The surface covered by this binder lies on an SMI1/KNR4 family protein from Ignatzschineriaceae. It joins a helical stretch rich in aromatic and acidic side chains, several strand residues, and a loop bearing histidine, aspartate and methionine. The binder is a helical miniprotein of 89 residues. All structures and binding effects described here come from computation, and none has been measured.

Target sequence: MSFITNLLNTYQFPSRDVDALGNFISRDGFVILEQEEFESMMSFFSEYPDDFSELLPIMMDNNSNYICVYHAGKHQYQVALLNHDEMDLSPVFSSIYELIAVIQRHPECYDIEDILSNM

Starting binder: MDEKRREFREFLEILKEIEDREDQADLIERFKEKYHFVKEFLEELSDEELAEFYRFVKGVMGENREISEIAFAILYLIRKVRKERRRRR

Co-folded model of the target and the binder:
């Protein structure tokens, strides 16, 4: 059980989402964060709670963008794609399950812009 | 506060001359040590200096994935300063 899947259980995410992420094998283009990477991003998020208090980073793409999930609030359990150039916090996927399905259907995608272009 | 501002400007001058990858990583770590002052110091940069710093950080991030988290934070702060400036105009 990876650090991120254990974390999602702590935040009481639906089992379908925990299973989808737990069965996902990091690949070129989309890598599940390890604990050190997660803690570094959360340190930053904690300094700007107006933007990030409801978000958890779970994956990184090949272009240093972060895929985040809402753990609370009106978008709880929904997925946002945080672009380092133009950050939009609006959810793009209704669940981690849907995110993983799209990533697996598109092995040619290596970053969040690729994913957005194929939606 | 004047000494910290001078140190940050020296940091920016060094950024312009960095060619070595190890020196780039070391410099980003020094910036990390100044994290709680970063937005205030970025607010002192001209629009031109902010654009230059933004491009530099993106370049380092693209070649050094180990600093992705810090670089992401710096890019966010630069955009935040630029957004606040547009609101004031």
């Amino acid at each position: 059980m990876s650090f991120i899947t254990n974390l999602l259980n702590t935040y009481q995410f639906p089992s379908r989402d925990v299973d989808a992420l737990g069965n996902f094998i990091s690949r070129d283009g989309f890598v599940i964060l390890e604990q050190e990477e997660f803690e570094s991003m959360m340190s930053f998020f904690s300094e700007y709670p107006d933007d990030f208090s409801e978000l958890l980073p779970i994956m990184m793409d090949n272009n240093s963008n972060y895929i985040c999930v809402y753990h609370a609030g009106k978008h709880q359990y929904q997925v946002a794609l945080l672009n380092h150039d133009e950050m939009d916090l609006s959810p793009v996927f209704s669940s981690i399950y849907e995110l993983i399905a799209v990533i697996q259907r598109h092995p040619e995608c290596y970053d969040i812009e690729d994913i957005l272009s194929n939606m | 506060m004047d000494e910290k501002r001078r140190e940050f400007r020296e940091f920016l001058e060094i950024l312009k001359e960095i060619e070595d990858r190890e020196d780039q990583a070391d410099l980003i770590e020094r910036f990390k040590e100044k994290y709680h002052f970063v937005k205030e110091f970025l607010e002192e940069l001209s629009d031109e200096e902010l654009a230059e710093f933004y491009r530099f950080v993106k370049g380092v991030m693209g070649e050094n994935r180990e600093i992705s988290e810090i670089a992401f934070a710096i890019l966010y702060l630069i955009r935040k300063v630029r957004k606040e400036r547009r609101r004031r105009r």

Each candidate makes replacements in the incumbent, the best binder so far, and is judged against it. The starting binder holds that role at first.

The first candidate is Arg65Glu + Ala73Asp + Arg79Lys, all in the binder's fifth helix. Arg65 rests against target Met60 and Ala73 against target Phe44, while Arg79 hydrogen-bonds to the backbone of target His84 and touches target Asp85. The combination is predicted to impair binding severely, and no reliable complex emerges. Two new carboxylates facing an acidic surface are a plausible cause.

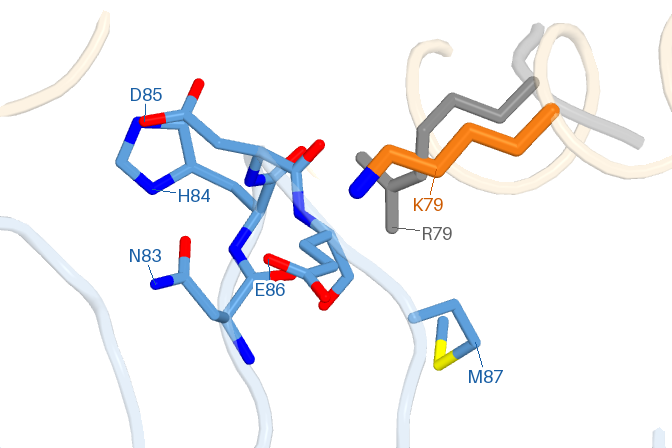
Arg79Lys beside target Asn83 through Met87, with the old side chain gray, the new one orange and target residues blue. Throughout, dashed lines are the polar contacts of just the one model drawn; some don't hold up in repeat predictions, and the text doesn't count them.

Lys58Gln + Met61Gln + Phe72Tyr alters the fourth and fifth helices. Lys58 forms a salt bridge with target Asp85, Met61 touches target Ser64 and His84, and Phe72 nestles among target Met41, Phe44, Tyr66, Leu82, His84 and Met87. Predicted binding is greatly impaired, with the binder's placement left uncertain. Losing a charge pair and burying a hydroxyl in a largely nonpolar pocket could both be costly.

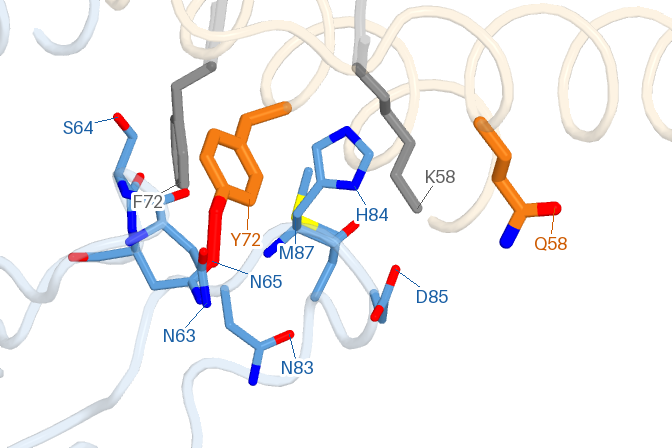
Phe72Tyr and Lys58Gln, with target residues including Ser64, His84, Asp85 and Met87.

Gln24His changes a second-helix residue with no lasting target contact. It is predicted to leave binding about the same. Histidine finds no partner either, which probably explains the indifference.

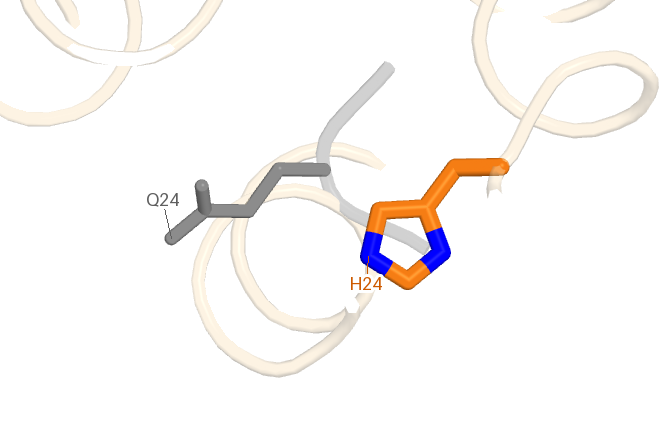
Gln24His, with the old binder superimposed on the new pose and no target residue close enough to draw.

In Lys58Thr + Phe72Tyr + Leu75Phe, the salt-bridging lysine and pocket phenylalanine change along with Leu75, which lies against target His84. This set is predicted to impair binding sharply and yields no trustworthy arrangement. Tyrosine at binder position 72 is again a suspect, though again it comes with the loss of Lys58.

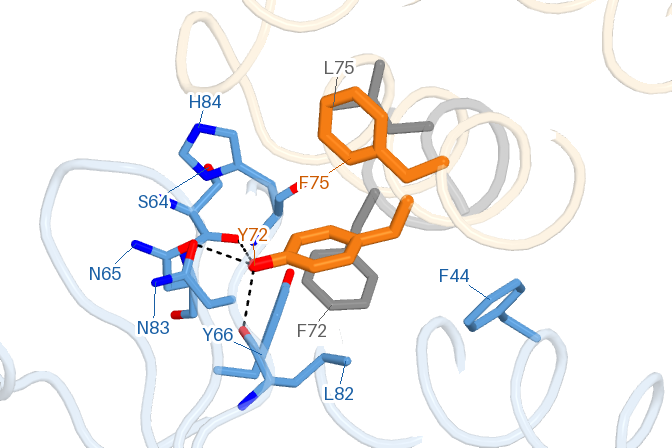
Phe72Tyr and Leu75Phe among target residues including Phe44, Tyr66, Leu82 and His84.

Arg65Glu + Phe72Ala + Ala73Ser replaces the side chains meeting target Met60, the pocket and target Phe44, respectively. A large impairment of binding is predicted, and the new contacts cannot be assigned. Shrinking phenylalanine to a methyl group would presumably leave the pocket empty, but the other replacements may contribute.

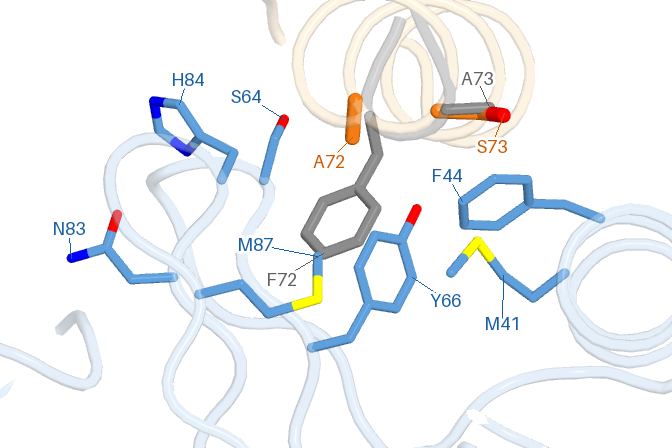
Phe72Ala and Ala73Ser superimposed on the incumbent's pose, near target Met41, Phe44, Tyr66 and His84.

Lys80Arg concerns a fifth-helix lysine that has no steady partner on the target. Predicted binding is essentially unchanged, so the starting binder stays. The arginine reaches target Tyr48 and forms a salt bridge with target Asp51, while binder Tyr35 loses touch with target Phe44. These effects may cancel, or a charge pair at the interface rim may be worth little in water.

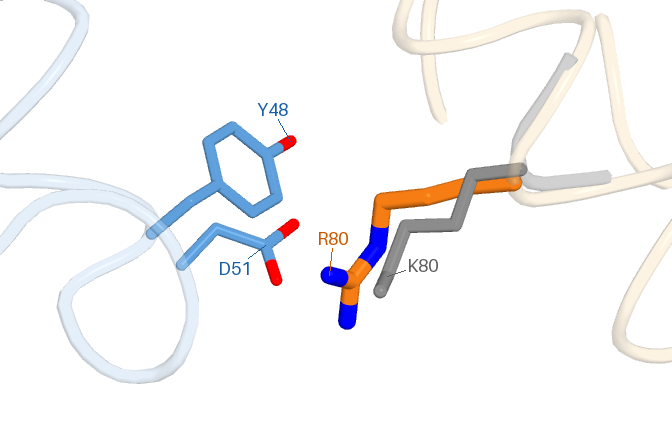
Lys80Arg with target Tyr48 and Asp51.

Glu69Ala acts on a fifth-helix glutamate that touches target Glu37, Ser40 and Met41 and makes a backbone hydrogen bond with target Tyr66. The replacement is predicted to improve binding, and this candidate becomes the incumbent. Alanine keeps all those contacts except the one with target Glu37, suggesting that the gain comes from relieving repulsion between neighboring negative charges. Elsewhere, binder Lys39 gains a salt bridge with target Glu47, binder Tyr35 leaves target Phe44 and Glu47, and binder Met61 replaces binder Ser68 in hydrogen bonding to target Ser64.

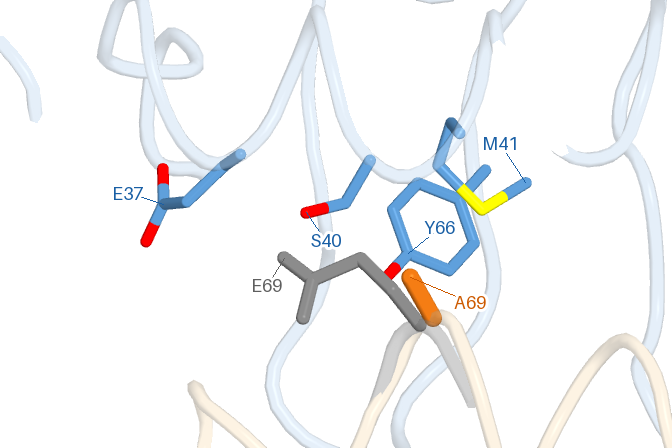
Glu69Ala with target Glu37, Ser40, Met41 and Tyr66.

Gly62Lys + Ala73Gly + Lys80Arg comes next. Gly62 grazes target Ser64, Ala73 leans on target Phe44, and Lys80 has no stable contact. Binding is predicted to stay much as it was, and the set is not kept. Lys62 finds no partner, Gly73 only brushes target Phe44, Arg80 meets target Tyr48, and binder Met61 loses its hydrogen bond. The methyl group at position 73 seems dispensable, unless another replacement compensates.

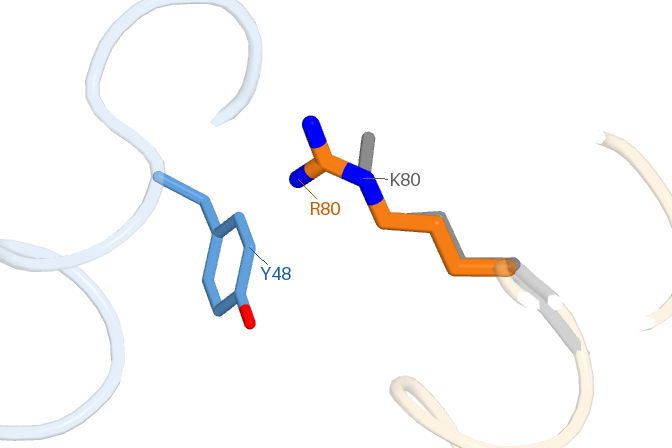
Lys80Arg beside target Tyr48.

Ala69Tyr puts an aromatic ring where alanine sits against target Ser40 and Met41. It is predicted to impair binding. Tyrosine keeps the contact with target Ser40 and the backbone bond with target Tyr66 but loses target Met41. Binder Phe72 also loses a contact with target Asn83, although binder Ser68 regains its bond to target Ser64. Since alanine outperforms both glutamate and tyrosine, small size probably matters here as well as charge.

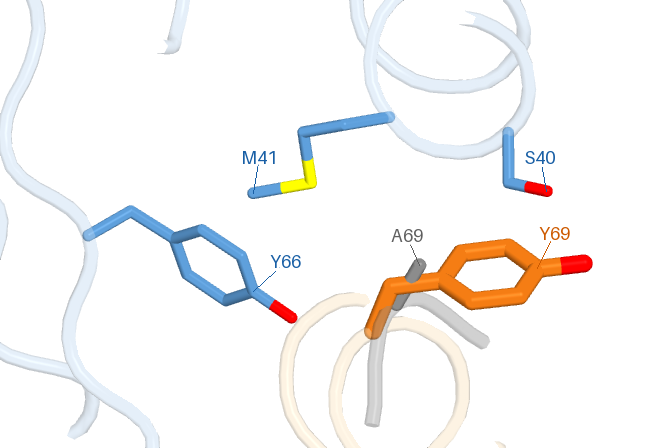
Ala69Tyr with target Ser40, Met41 and Tyr66.

Tyr54Arg + Leu75Tyr + Tyr76Ile spans both sides of the site. Tyr54, in the fourth helix, hydrogen-bonds to target Asp85, and Leu75 touches target His84. Tyr76 lies among target Phe44, Tyr48, Phe52 and Met87 and hydrogen-bonds to target Asp51. The prediction is heavily impaired binding, without a dependable bound structure. Isoleucine offers neither the broad ring nor the hydroxyl of Tyr76, a likely cost that cannot be separated from the others.

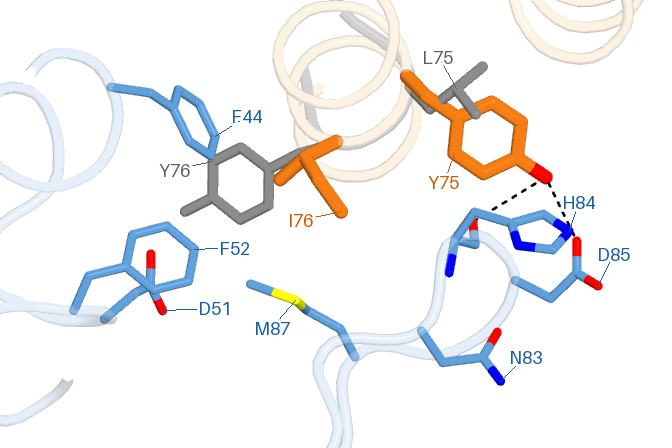
Tyr76Ile and Leu75Tyr with target residues including Phe44, Asp51, Phe52 and His84.

Met61His + Leu75Gln + Arg79Tyr changes residues surrounding target His84: Met61 and Leu75 press against it, and Arg79 bonds to its backbone. Together they are predicted to impair binding greatly, leaving the geometry unresolved. This target loop may need nonpolar cover for its histidine and a positive donor near its acidic residues.

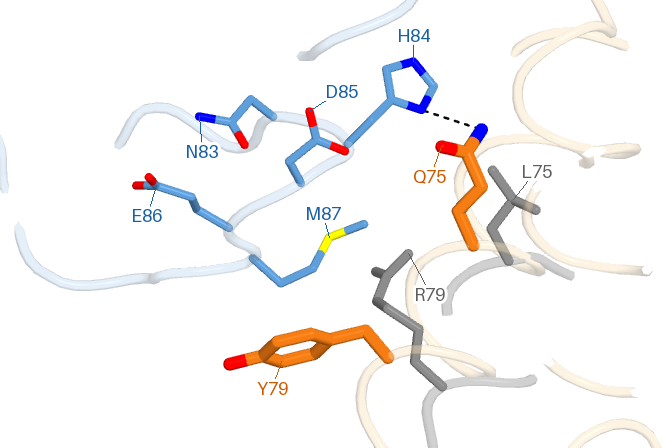
Arg79Tyr and Leu75Gln along target Asn83 through Met87.

In Lys39Met + Ala73Tyr + Leu77His, the outgoing third-helix lysine pairs with target Glu47, the alanine touches target Phe44, and the leucine touches target Tyr48. Modelled binding is much impaired. Tyr73 does reach target Phe44, Glu47 and Tyr48, His77 hydrogen-bonds to target Tyr48, and binder Lys80 pairs with target Asp51. However, Met39 has no partner, and binder Lys58 no longer packs against target Asp85. A bulky residue at position 73 may keep the helix from seating properly despite its added contacts.

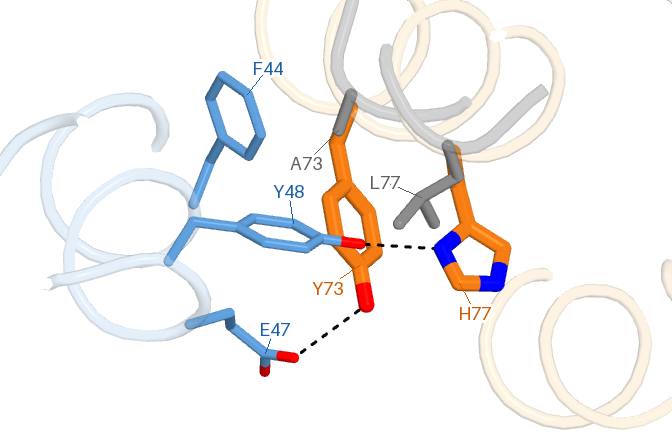
Ala73Tyr and Leu77His with target Phe44, Glu47 and Tyr48.

Gln24His + Lys32Pro + Ala73Gly changes two residues without steady target contacts, Gln24 and the loop residue Lys32, plus the alanine on target Phe44. This combination is predicted to improve binding, and all three replacements enter the incumbent. His24 and Pro32 stay off the target, and Gly73 just skims target Phe44. Binder Tyr35 returns to target Phe44 and Glu47, adding a backbone hydrogen bond with the latter, while binder Lys39 loses its salt bridge. Proline might shape the loop leading to Tyr35, and glycine might make room, but no single replacement can be credited.

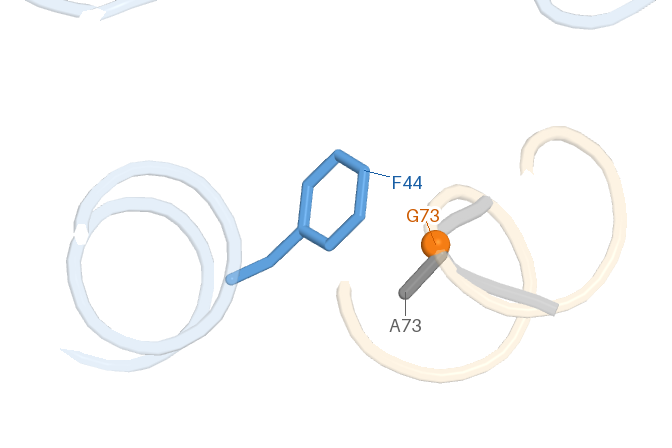
Ala73Gly beside target Phe44.

Phe37Glu replaces a residue in the binder's third helix that makes no persistent target contact. No appreciable change in binding is predicted, and the incumbent stands. The glutamate also stays clear of the target, which may be why its charge is tolerated.

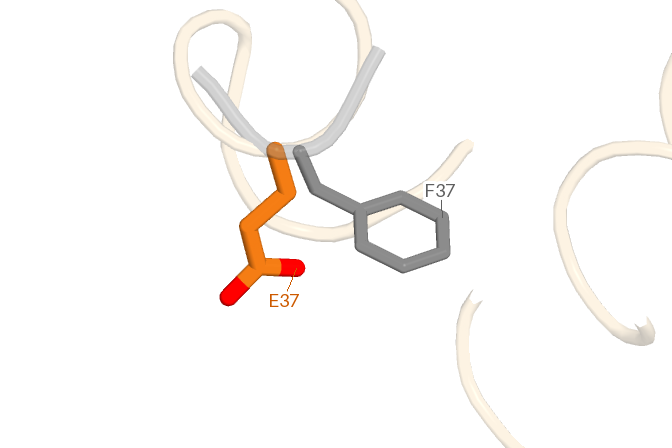
Phe37Glu, with no target residue near enough to show.

Tyr54Arg + Ala71Leu + Lys80Arg involves the tyrosine bonded to target Asp85, a fifth-helix alanine with no regular target contact, and a lysine now resting on target Tyr48. The candidate is predicted to impair binding. Arg54 forms a salt bridge with target Asp85, Leu71 stays off the target, and Arg80 retains target Tyr48, but binder Tyr35 and His36 lose backbone hydrogen bonds with target Glu47. Arg54 or the larger Leu71 may shift the binder's helices.

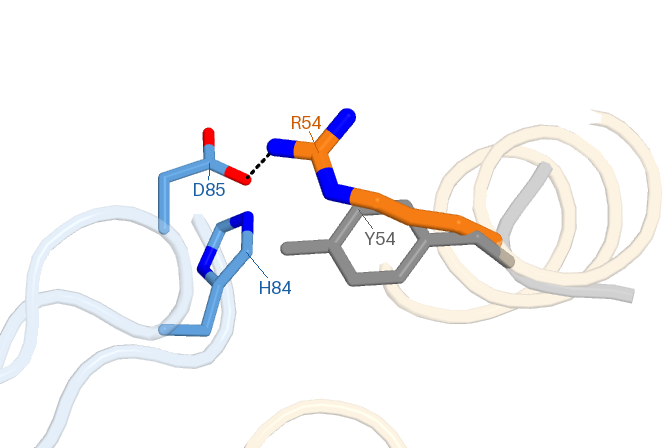
Tyr54Arg with target His84 and Asp85.

Phe31Leu + Tyr54Arg + Lys80Arg changes the same partners of target Asp85 and Tyr48, along with a loop phenylalanine that has no steady target contact. Here the predicted impairment of binding is large. The arginines make the same contacts as in the preceding candidate, and Leu31 makes none. Both backbone bonds with target Glu47 again disappear, as does the packing of binder Tyr35 against it. Arg54 is a shared suspect, since Lys80Arg alone is neutral in the starting binder, and Phe31 may support the binder's loop from within.

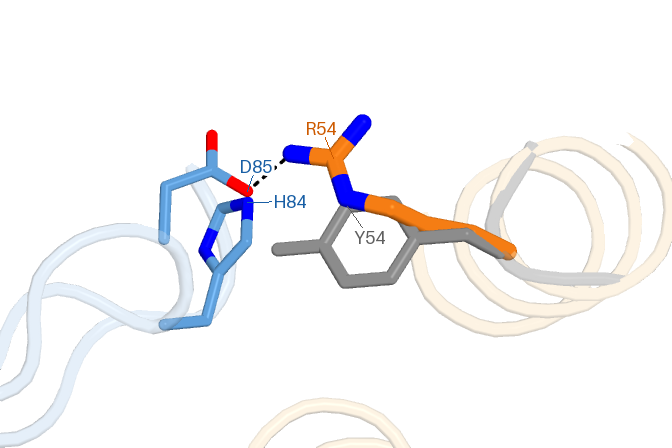
Tyr54Arg in this candidate, beside target His84 and Asp85.

The best design overall carries Gln24His + Lys32Pro + Glu69Ala + Ala73Gly, a set predicted to improve binding greatly over the start, with a confidently modelled interface.

Final binder: MDEKRREFREFLEILKEIEDREDHADLIERFPEKYHFVKEFLEELSDEELAEFYRFVKGVMGENREISAIAFGILYLIRKVRKERRRRR

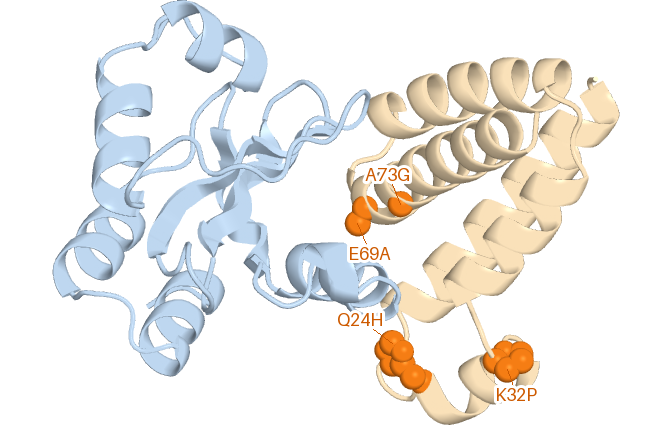
The whole final complex, with the target pale blue, the binder pale orange and side chains that differ from the start as orange spheres.

For this target, the predictions favor a binder helix presenting two aromatic anchors: Phe72 in the pocket around target Met41, Tyr66 and Leu82, and Tyr76 among target Phe44, Tyr48 and Phe52, within hydrogen-bonding reach of target Asp51. Around target His84 and Asp85, they favor keeping the binder's nonpolar Met61 and Leu75, positive Lys58 and Arg79, and hydrogen-bonding Tyr54, although the evidence for all these residues comes from combined replacements. They also tend to favor binder Tyr35 and His36 seated against target Glu47.

The clearest single preference is for a small, uncharged residue at binder position 69, and alanine or glycine appears to suit position 73. The predictions argue against bulk at either position, against acidic side chains facing the target's carboxylates, and against assuming that an added salt bridge makes a better design.